# A nanobody against a PIN domain nuclease

How can a binder cover exposed hydrophobic side chains while satisfying the charges and backbone groups around them? That was the problem posed by this site on a PIN domain nuclease from Granulicella, part of a toxin-antitoxin system.

Target sequence: MKLLLDSNVLYWSVFDREKLTAKVRELLEADQNELFVSRASLWELSAKASRGGLAMPDSSIRFLLGRVEEIGITTLPIEMSYILKSETLPYHHSDPFDRLIVAQALEEGLTILTSDSDIPRYDAPVIWR

Starting nanobody: QVQLVESGGGLVQAGGSLRLSCAASGATFSRYDMTWFRQAPGKEREFVAAVTSGPGITTYLPSVKGRFTISRDNAKNTVYLQMSSLKPEDTAVYYCGGQENNIFFEPENMDYWGQGTQVTVSS

Folding the sequences together gives this model.
Amino acid sequence: MKLLLDSNVLYWSVFDREKLTAKVRELLEADQNELFVSRASLWELSAKASRGGLAMPDSSIRFLLGRVEEIGITTLPIEMSYILKSETLPYHHSDPFDRLIVAQALEEGLTILTSDSDIPRYDAPVIWR
Amino acid sequence: QVQLVESGGGLVQAGGSLRLSCAASGATFSRYDMTWFRQAPGKEREFVAAVTSGPGITTYLPSVKGRFTISRDNAKNTVYLQMSSLKPEDTAVYYCGGQENNIFFEPENMDYWGQGTQVTVSS
Repeated sequence: MKLLLDSNVLYWSVFDREKLTAKVRELLEADQNELFVSRASLWELSAKASRGGLAMPDSSIRFLLGRVEEIGITTLPIEMSYILKSETLPYHHSDPFDRLIVAQALEEGLTILTSDSDIPRYDAPVIWR
Repeated sequence: QVQLVESGGGLVQAGGSLRLSCAASGATFSRYDMTWFRQAPGKEREFVAAVTSGPGITTYLPSVKGRFTISRDNAKNTVYLQMSSLKPEDTAVYYCGGQENNIFFEPENMDYWGQGTQVTVSS
């Protein structure tokens, strides 16, 4: 499967695996799955870490990026087509990062790993349990 | 179902110290990331410090780093904020918050709030 980790799942996969469901942990460990994270999520994490609004070593995503490489998670660039797609999504919530991740998953055929209660309201496939 | 009660606020001279406590009642305190916020008159509620539930990772507002220390005692269902080298600009109502299913320490992400405790730092 092609799996897109949202910001929470990425953070927990590195720092607090007990917050993940058994299903998500199993999917992350299975060699046949391709793992992705959006650079939009990395930007969100960086902005929050730099202000102290996220618990990160040295208030930076640098340690996280090293773990992303070690785990074999591919970082995906933000393409203009995702930005344009996000304009057409139903307004289930206003979070621009979540809307961009949904657009990216639809355009790239990805399944989103997320605990968010609003993301499942979009057409992109999601897994948590 | 979870209630948070802050205590330990008061009046202190600049350069002084205070220790705030936030006692939780209800199940599952150990699953919550715990956060201190503060709000000065006419300003928005501002993040101060947080400690995660599992690994116990701490983070601080840059302006308080090195002066404030957050800690938690899961056996007592209590989170603490040790404040030292206090400045007049630290004057605010301090609020304790708890969250379970979000990694960002923002007011809108808190599942529970305390009523707040006043800290006043005189020059």

The structures and outcomes came from prediction, and no binding was measured. Numbering is sequential along each chain, without an antibody scheme. Each design was compared with its parent, the best design up to that point.

At the start, the binder's CDR3 loop lay against the target's helical Asn8, Tyr11, Trp12 and Glu44 to Lys48, and its Gly52 to Ala55 loop. CDR2 reached the target's Phe15, and CDR1 its Lys19. All changes were made in the binder.

## CDR2 beside the target's Phe15

The first design had valine in place of Ile57 (CDR2) and tyrosine in place of Phe105 (CDR3). The predicted effect on affinity was detrimental. The shorter valine no longer reached target Phe15, and tyrosine lost touch with target Ala55. Either loss could have mattered, and the parent stayed.

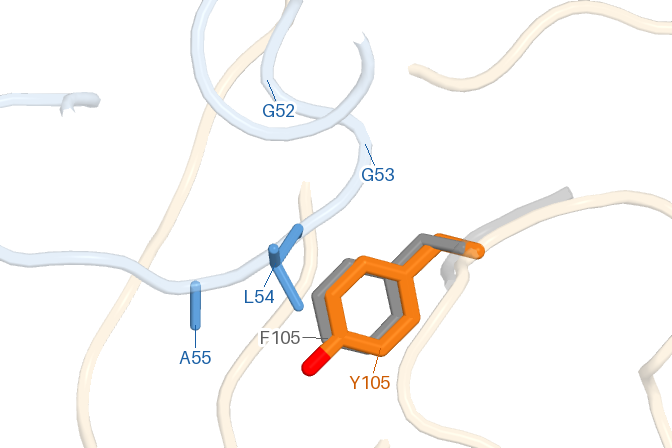
Tyrosine in place of Phe105 beside target Gly52 to Ala55, with the old side chain gray, the new one orange and target residues blue. The close-ups each come from a single predicted structure, whose polar contacts are dashed; the text follows the consensus of the predictions, so the two can differ.

The effect of leucine in place of Ile57 on computed binding was favorable, and this design became the parent. Both isomers touched target Phe15 and Ala55, so the contacts did not explain the gain. Leucine branches farther from the backbone and perhaps fitted this nonpolar patch more comfortably.

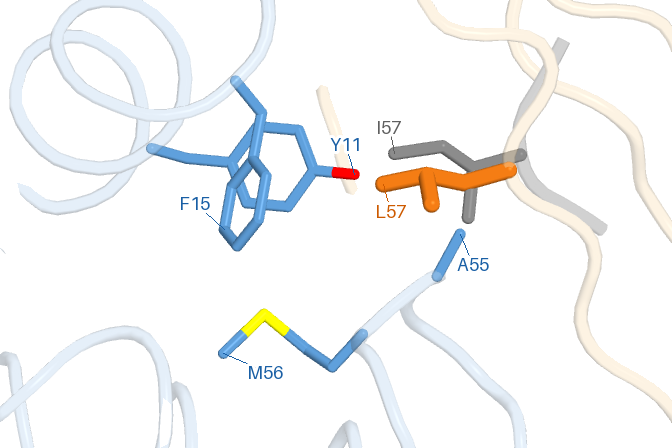
Leucine in place of Ile57, with target Tyr11, Phe15, Ala55 and Met56.

## The edge near the target's Trp12 and Lys19

Given serine in place of Thr52 (CDR2), asparagine in place of Glu100 and arginine in place of Asn101 (both CDR3), the binder's predicted hold stayed about the same. Old and new residues alike only grazed the target, which may explain why altered charges mattered so little. The parent was kept.

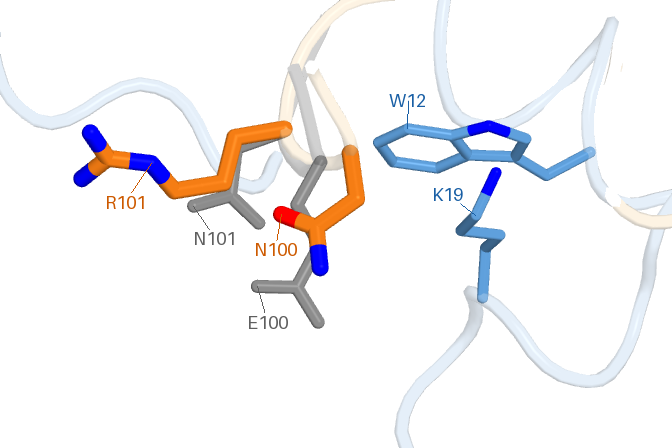
Arginine in place of Asn101 and asparagine in place of Glu100, near target Trp12 and Lys19.

With serine in place of Arg31 (CDR1), leucine in place of Asn101 and lysine in place of Asp111 (CDR3), predicted binding was looser than the parent's. Leucine settled against target Trp12, but position 31 lost its faint touch on target Lys19, and binder Leu57 left target Ala55. Position 111 made no lasting contact either way. The changes were dropped.

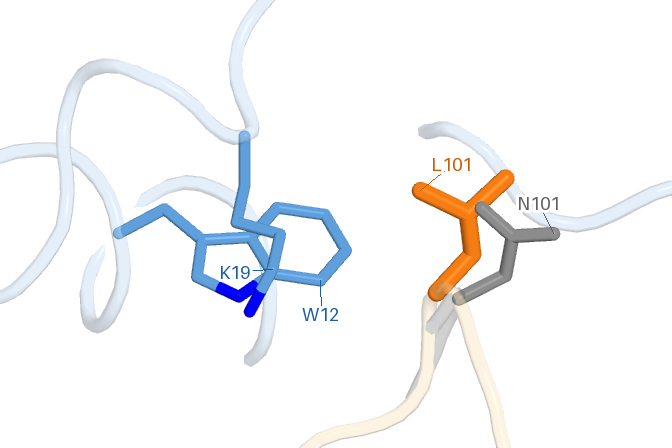
Leucine in place of Asn101, with target Trp12 and Lys19.

## CDR3 and its neighbors along the target's helices and loop

Next came valine in place of both Phe104 and Phe105, with arginine in place of Glu106. The modelled effect on affinity was strongly detrimental, and the parent stayed. Phe104 had spanned target Glu44, Leu45, Lys48 and Leu54, whereas valine reached only Lys48. Val105 gave up target Leu54 and Ala55, and arginine could not replace glutamate's salt bridge to target Lys48. Contacts from binder Phe47, Ser53 and Pro55 also vanished.

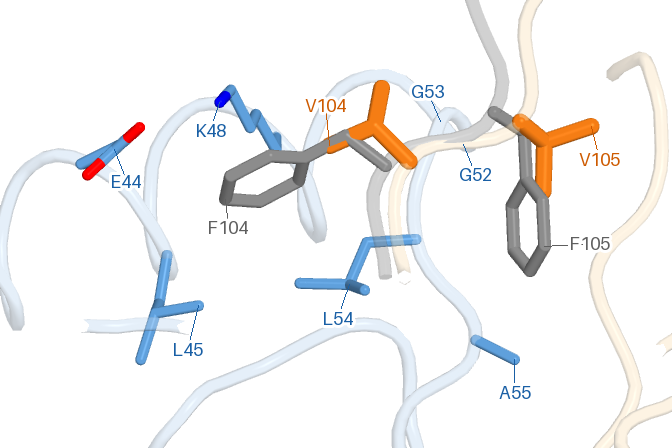
Valine in place of Phe104 and Phe105, with target Glu44, Leu45, Lys48 and Gly52 to Ala55.

The effect of tyrosine in place of Leu57 and proline in place of Ile103 on predicted binding was unfavorable, so neither was kept. Tyrosine retained target Phe15 but lost Ala55. Proline still nestled among target Asn8, Tyr11, Trp12 and Leu54, but the backbone hydrogen bond to Asn8 disappeared, consistent with proline's lack of an amide hydrogen.

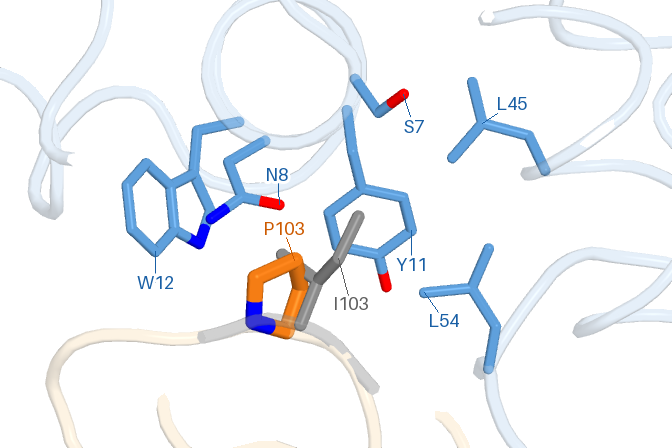
Proline in place of Ile103, among target Asn8, Tyr11, Trp12 and Leu54.

Given tryptophan in place of Arg31, phenylalanine in place of Thr59 (CDR2) and leucine in place of Glu100, the predicted hold loosened sharply. No reliable binding arrangement emerged, and the parent remained. Thr59 had hydrogen-bonded to the backbone of target Gly52 and Leu54, which a phenyl ring cannot do, but the cause could not be assigned.

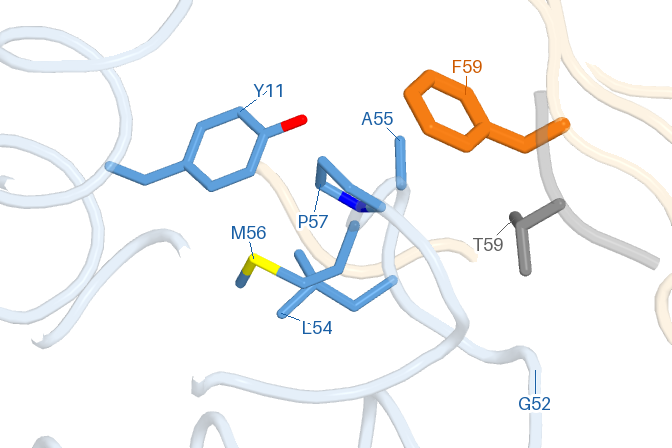
Phenylalanine in place of Thr59, near target Gly52, Leu54 and Ala55.

## CDR2 and CDR3 across the target's aromatic patch

With tryptophan in place of Pro55 (CDR2), glutamate in place of Asn101 and serine in place of Asn102 (CDR3), the binder was predicted to be tighter than its parent. Proline had rested on target Asp16. Tryptophan instead lay against target Phe15 and Phe63 and formed a backbone hydrogen bond with Phe15. The backbone of Glu101 bonded to target Asn8, binder Glu100 met target Lys19, and position 102 stayed peripheral. Burying aromatic surface plausibly helped, though no change was isolated. All three were carried forward.

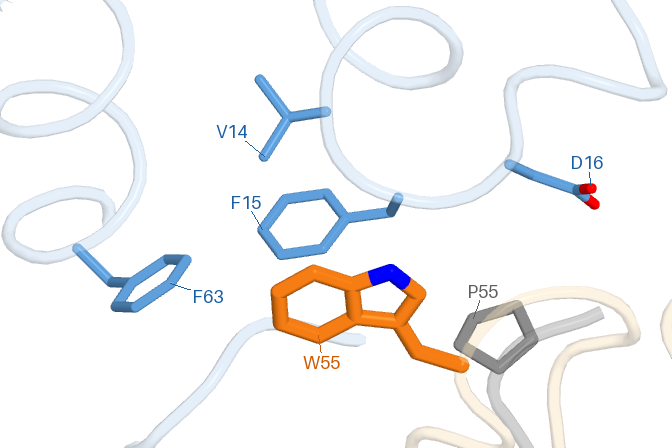
Tryptophan in place of Pro55, with target Val14, Phe15, Asp16 and Phe63.

The next design had phenylalanine in place of both Leu57 and Ile103, and methionine in place of Phe104. The computed effect on affinity was severely detrimental. The complex was too uncertain to interpret, and the parent stayed. Three packed side chains had changed shape together, suggesting that hydrophobicity alone was insufficient.

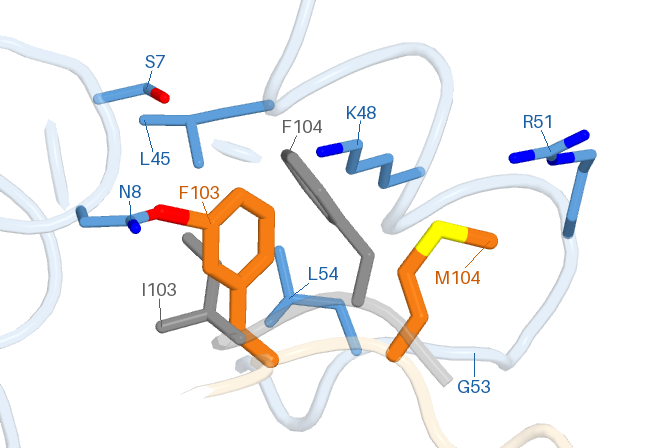
Phenylalanine in place of Ile103 and methionine in place of Phe104, near target Asn8, Leu45, Lys48 and Leu54.

## The target's glycine loop and its surroundings

The effect of leucine in place of Thr59 and valine in place of Phe105 on modelled binding was neutral, leaving the parent unchanged. Leucine gave up a hydrogen bond to target Gly52 but spread along Gly52 to Ala55. Valine shed the ring's packing on that loop while keeping the backbone bond to target Gly53. Gains and losses may have cancelled.

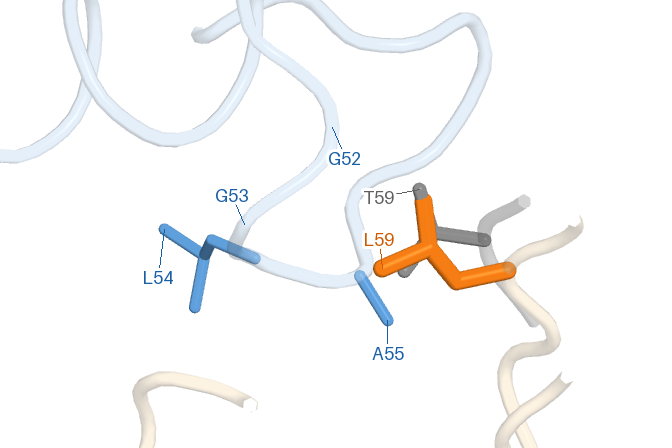
Leucine in place of Thr59, along target Gly52 to Ala55.

Given aspartate in place of Leu57 and leucine in place of Phe104, the predicted hold became far weaker. The binder could not be placed with confidence, and both changes were discarded. A carboxylate would probably be poorly solvated against target Phe15, Ala55 and Pro57, and leucine might not fill the space left by the ring.

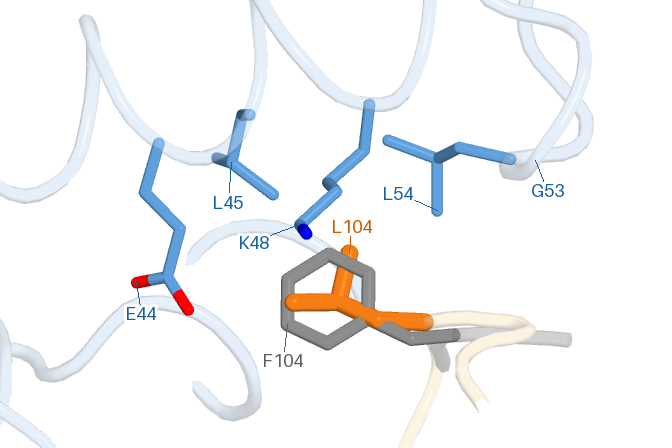
Leucine in place of Phe104, with target Glu44, Leu45, Lys48 and Leu54.

## The charged rim and the CDR3 core

With glutamate in place of Arg31, computed binding was looser than that of the parent, which was retained. By now arginine was hydrogen-bonding to the backbone of target Glu18, and its own backbone to target Lys19. Glutamate lost both bonds and merely brushed Lys19. An acid might seem a natural partner for lysine, but it cannot donate a hydrogen bond to a backbone carbonyl.

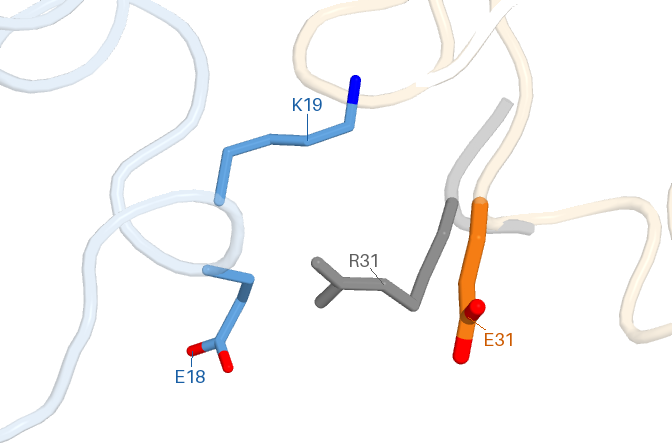
Glutamate in place of Arg31, beside target Glu18 and Lys19.

Another design had leucine in place of both Tyr32 (CDR1) and Phe105. The predicted effect on affinity was beneficial, and it became the parent. Position 32 had no persistent target contact before or after. Leu105 kept the backbone bond to target Gly53 and packing on Gly53 and Leu54, but lost Ala55. Binder Arg31 gained packing on target Lys19, while binder Thr59 lost its bond to target Gly52. These shifts offered no clear explanation.

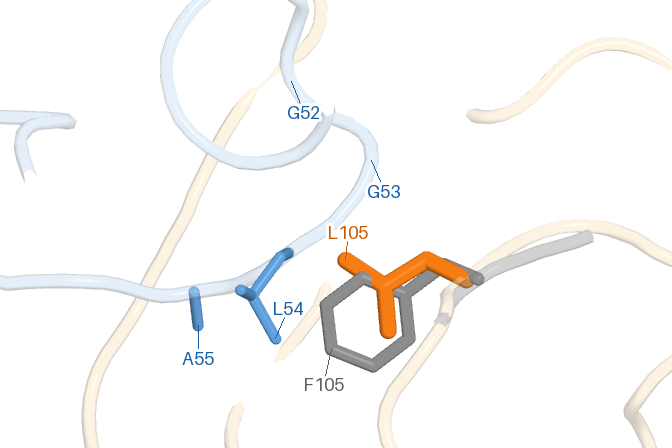
Leucine in place of Phe105, beside target Gly52 to Ala55.

The effect of tryptophan in place of both Thr52 and Glu106, with asparagine in place of Ile103, on predicted binding was very unfavorable. No trustworthy complex resulted, so the parent stood. The changes removed the acid paired with target Lys48, put an amide beside target Tyr11 and Trp12, and added bulk, any of which could have contributed.

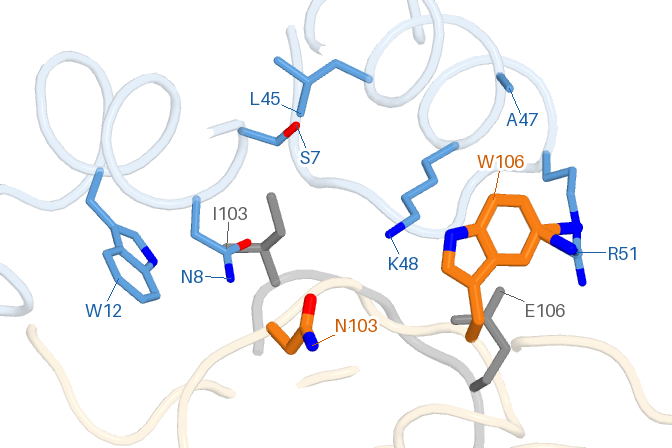
Asparagine in place of Ile103 and tryptophan in place of Glu106, near target Asn8, Trp12 and Lys48.

Given serine in place of Arg31 and tryptophan in place of Asp33 (CDR1), the modelled hold loosened, and the parent was kept. Tryptophan met target Tyr11 and hydrogen-bonded to target Asp16, removing a close pairing of like charges, and new backbone bonds appeared elsewhere. Apparently this did not repay the loss of Asp33's salt bridge and binder Ser53's hydrogen bond to target Lys19, along with arginine's bond to target Glu18.

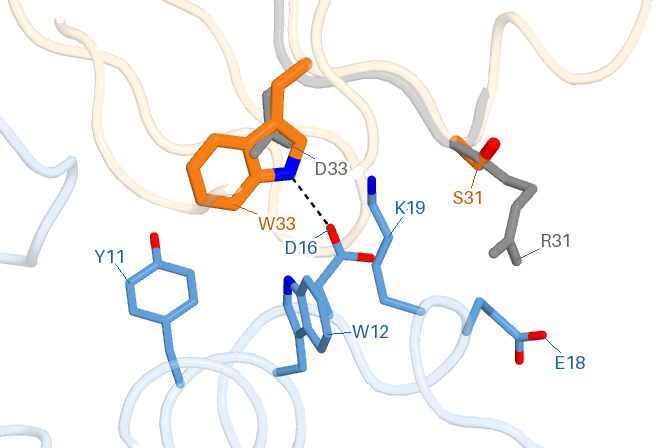
Tryptophan in place of Asp33 and serine in place of Arg31, with target Tyr11, Asp16, Glu18 and Lys19.

With proline in place of Ser53 (CDR2), valine in place of Ile103 and phenylalanine in place of Leu105, predicted binding fell below the parent's, and none was adopted. Valine kept isoleucine's partners and added a backbone bond to target Asn8, while phenylalanine regained target Ala55. Proline, lacking a hydroxyl, lost the hydrogen bonds to target Asp16 and Lys19, a plausible source of the decline.

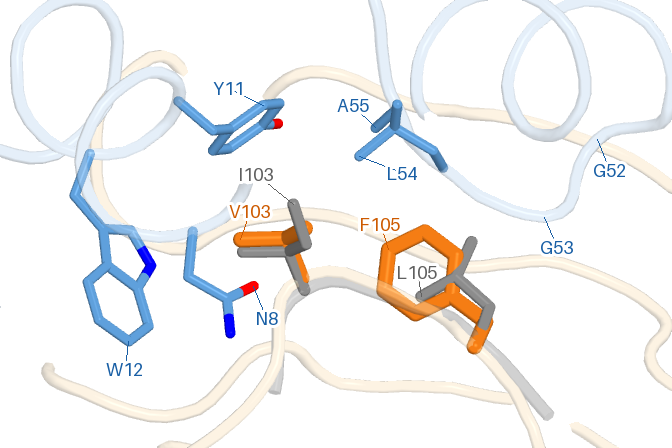
Valine in place of Ile103 and phenylalanine in place of Leu105, with target Asn8, Tyr11, Trp12 and Gly52 to Ala55.

Next came tyrosine in place of both Gly54 (CDR2) and Phe104. The computed effect on affinity was strongly detrimental, so the parent stayed. Tyr104 preserved the ring's packing and added a hydrogen bond to target Glu44. Tyr54 pressed against target Asp16 and Glu18, where glycine had made little contact. Meanwhile binder Arg31 and Ser53 lost contacts with target Lys19, and binder Trp55 lost its bond to target Val14. Crowding at the rim was one possible cause.

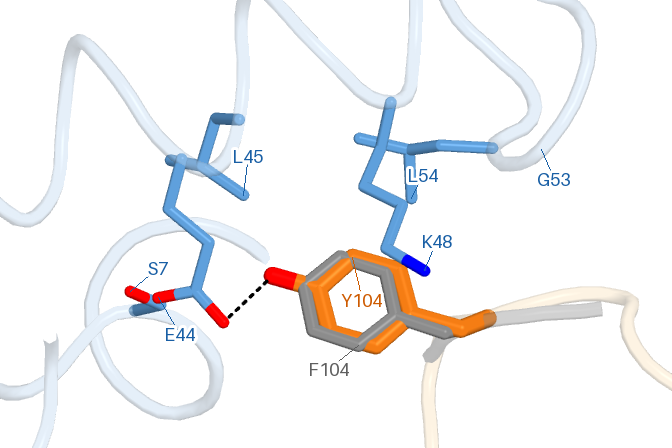
Tyrosine in place of Phe104, with target Glu44, Leu45, Lys48 and Leu54.

The effect of aspartate in place of Ile103 on predicted binding was severely detrimental, and the change was rejected. This substitution alone left the model without a credible complex. Isoleucine had sat among target Asn8, Tyr11, Trp12 and Leu54, where burying a charge would probably be costly.

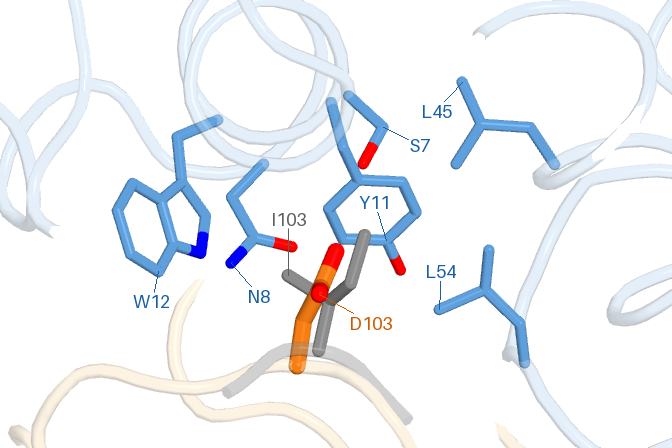
Aspartate in place of Ile103, among target Asn8, Tyr11, Trp12 and Leu54.

## What the target wants from a binder

The best design carried Leu32, Trp55, Leu57, Glu101, Ser102 and Leu105. It was predicted to bind far better than the starting nanobody, with a confidently modelled interface.

Its sequence: QVQLVESGGGLVQAGGSLRLSCAASGATFSRLDMTWFRQAPGKEREFVAAVTSGWGLTTYLPSVKGRFTISRDNAKNTVYLQMSSLKPEDTAVYYCGGQEESIFLEPENMDYWGQGTQVTVSS

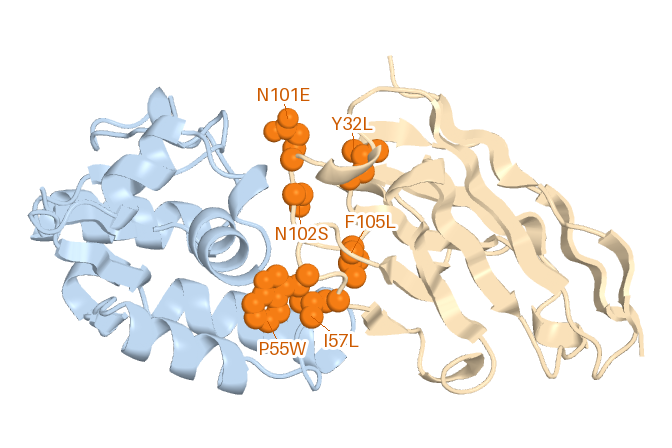
The whole final complex, with the target pale blue, the binder pale orange and side chains that differ from the start as orange spheres.

The predictions favored a closely fitted hydrophobic core: binder Ile103 against target Tyr11 and Trp12, and binder Phe104 between target Leu45, Lys48 and Leu54. Every design that replaced either fared worse, although only aspartate at 103 was tested alone. In CDR2 they favored leucine at 57 and, as part of a combined change, tryptophan at 55, both covering target Phe15. Binder position 105 was more accommodating, with its backbone bond to target Gly53 surviving several side chains.

Around this core, the predictions favored polar partners: binder Arg31, Asp33 and Ser53 for target Asp16, Glu18 and Lys19, and binder Glu106 for target Lys48. They argued against an acid at binder position 31 or 103 and, less directly, against charge at 57, bulk at 54, and trading the rim's hydrogen bonds and salt bridges for extra packing.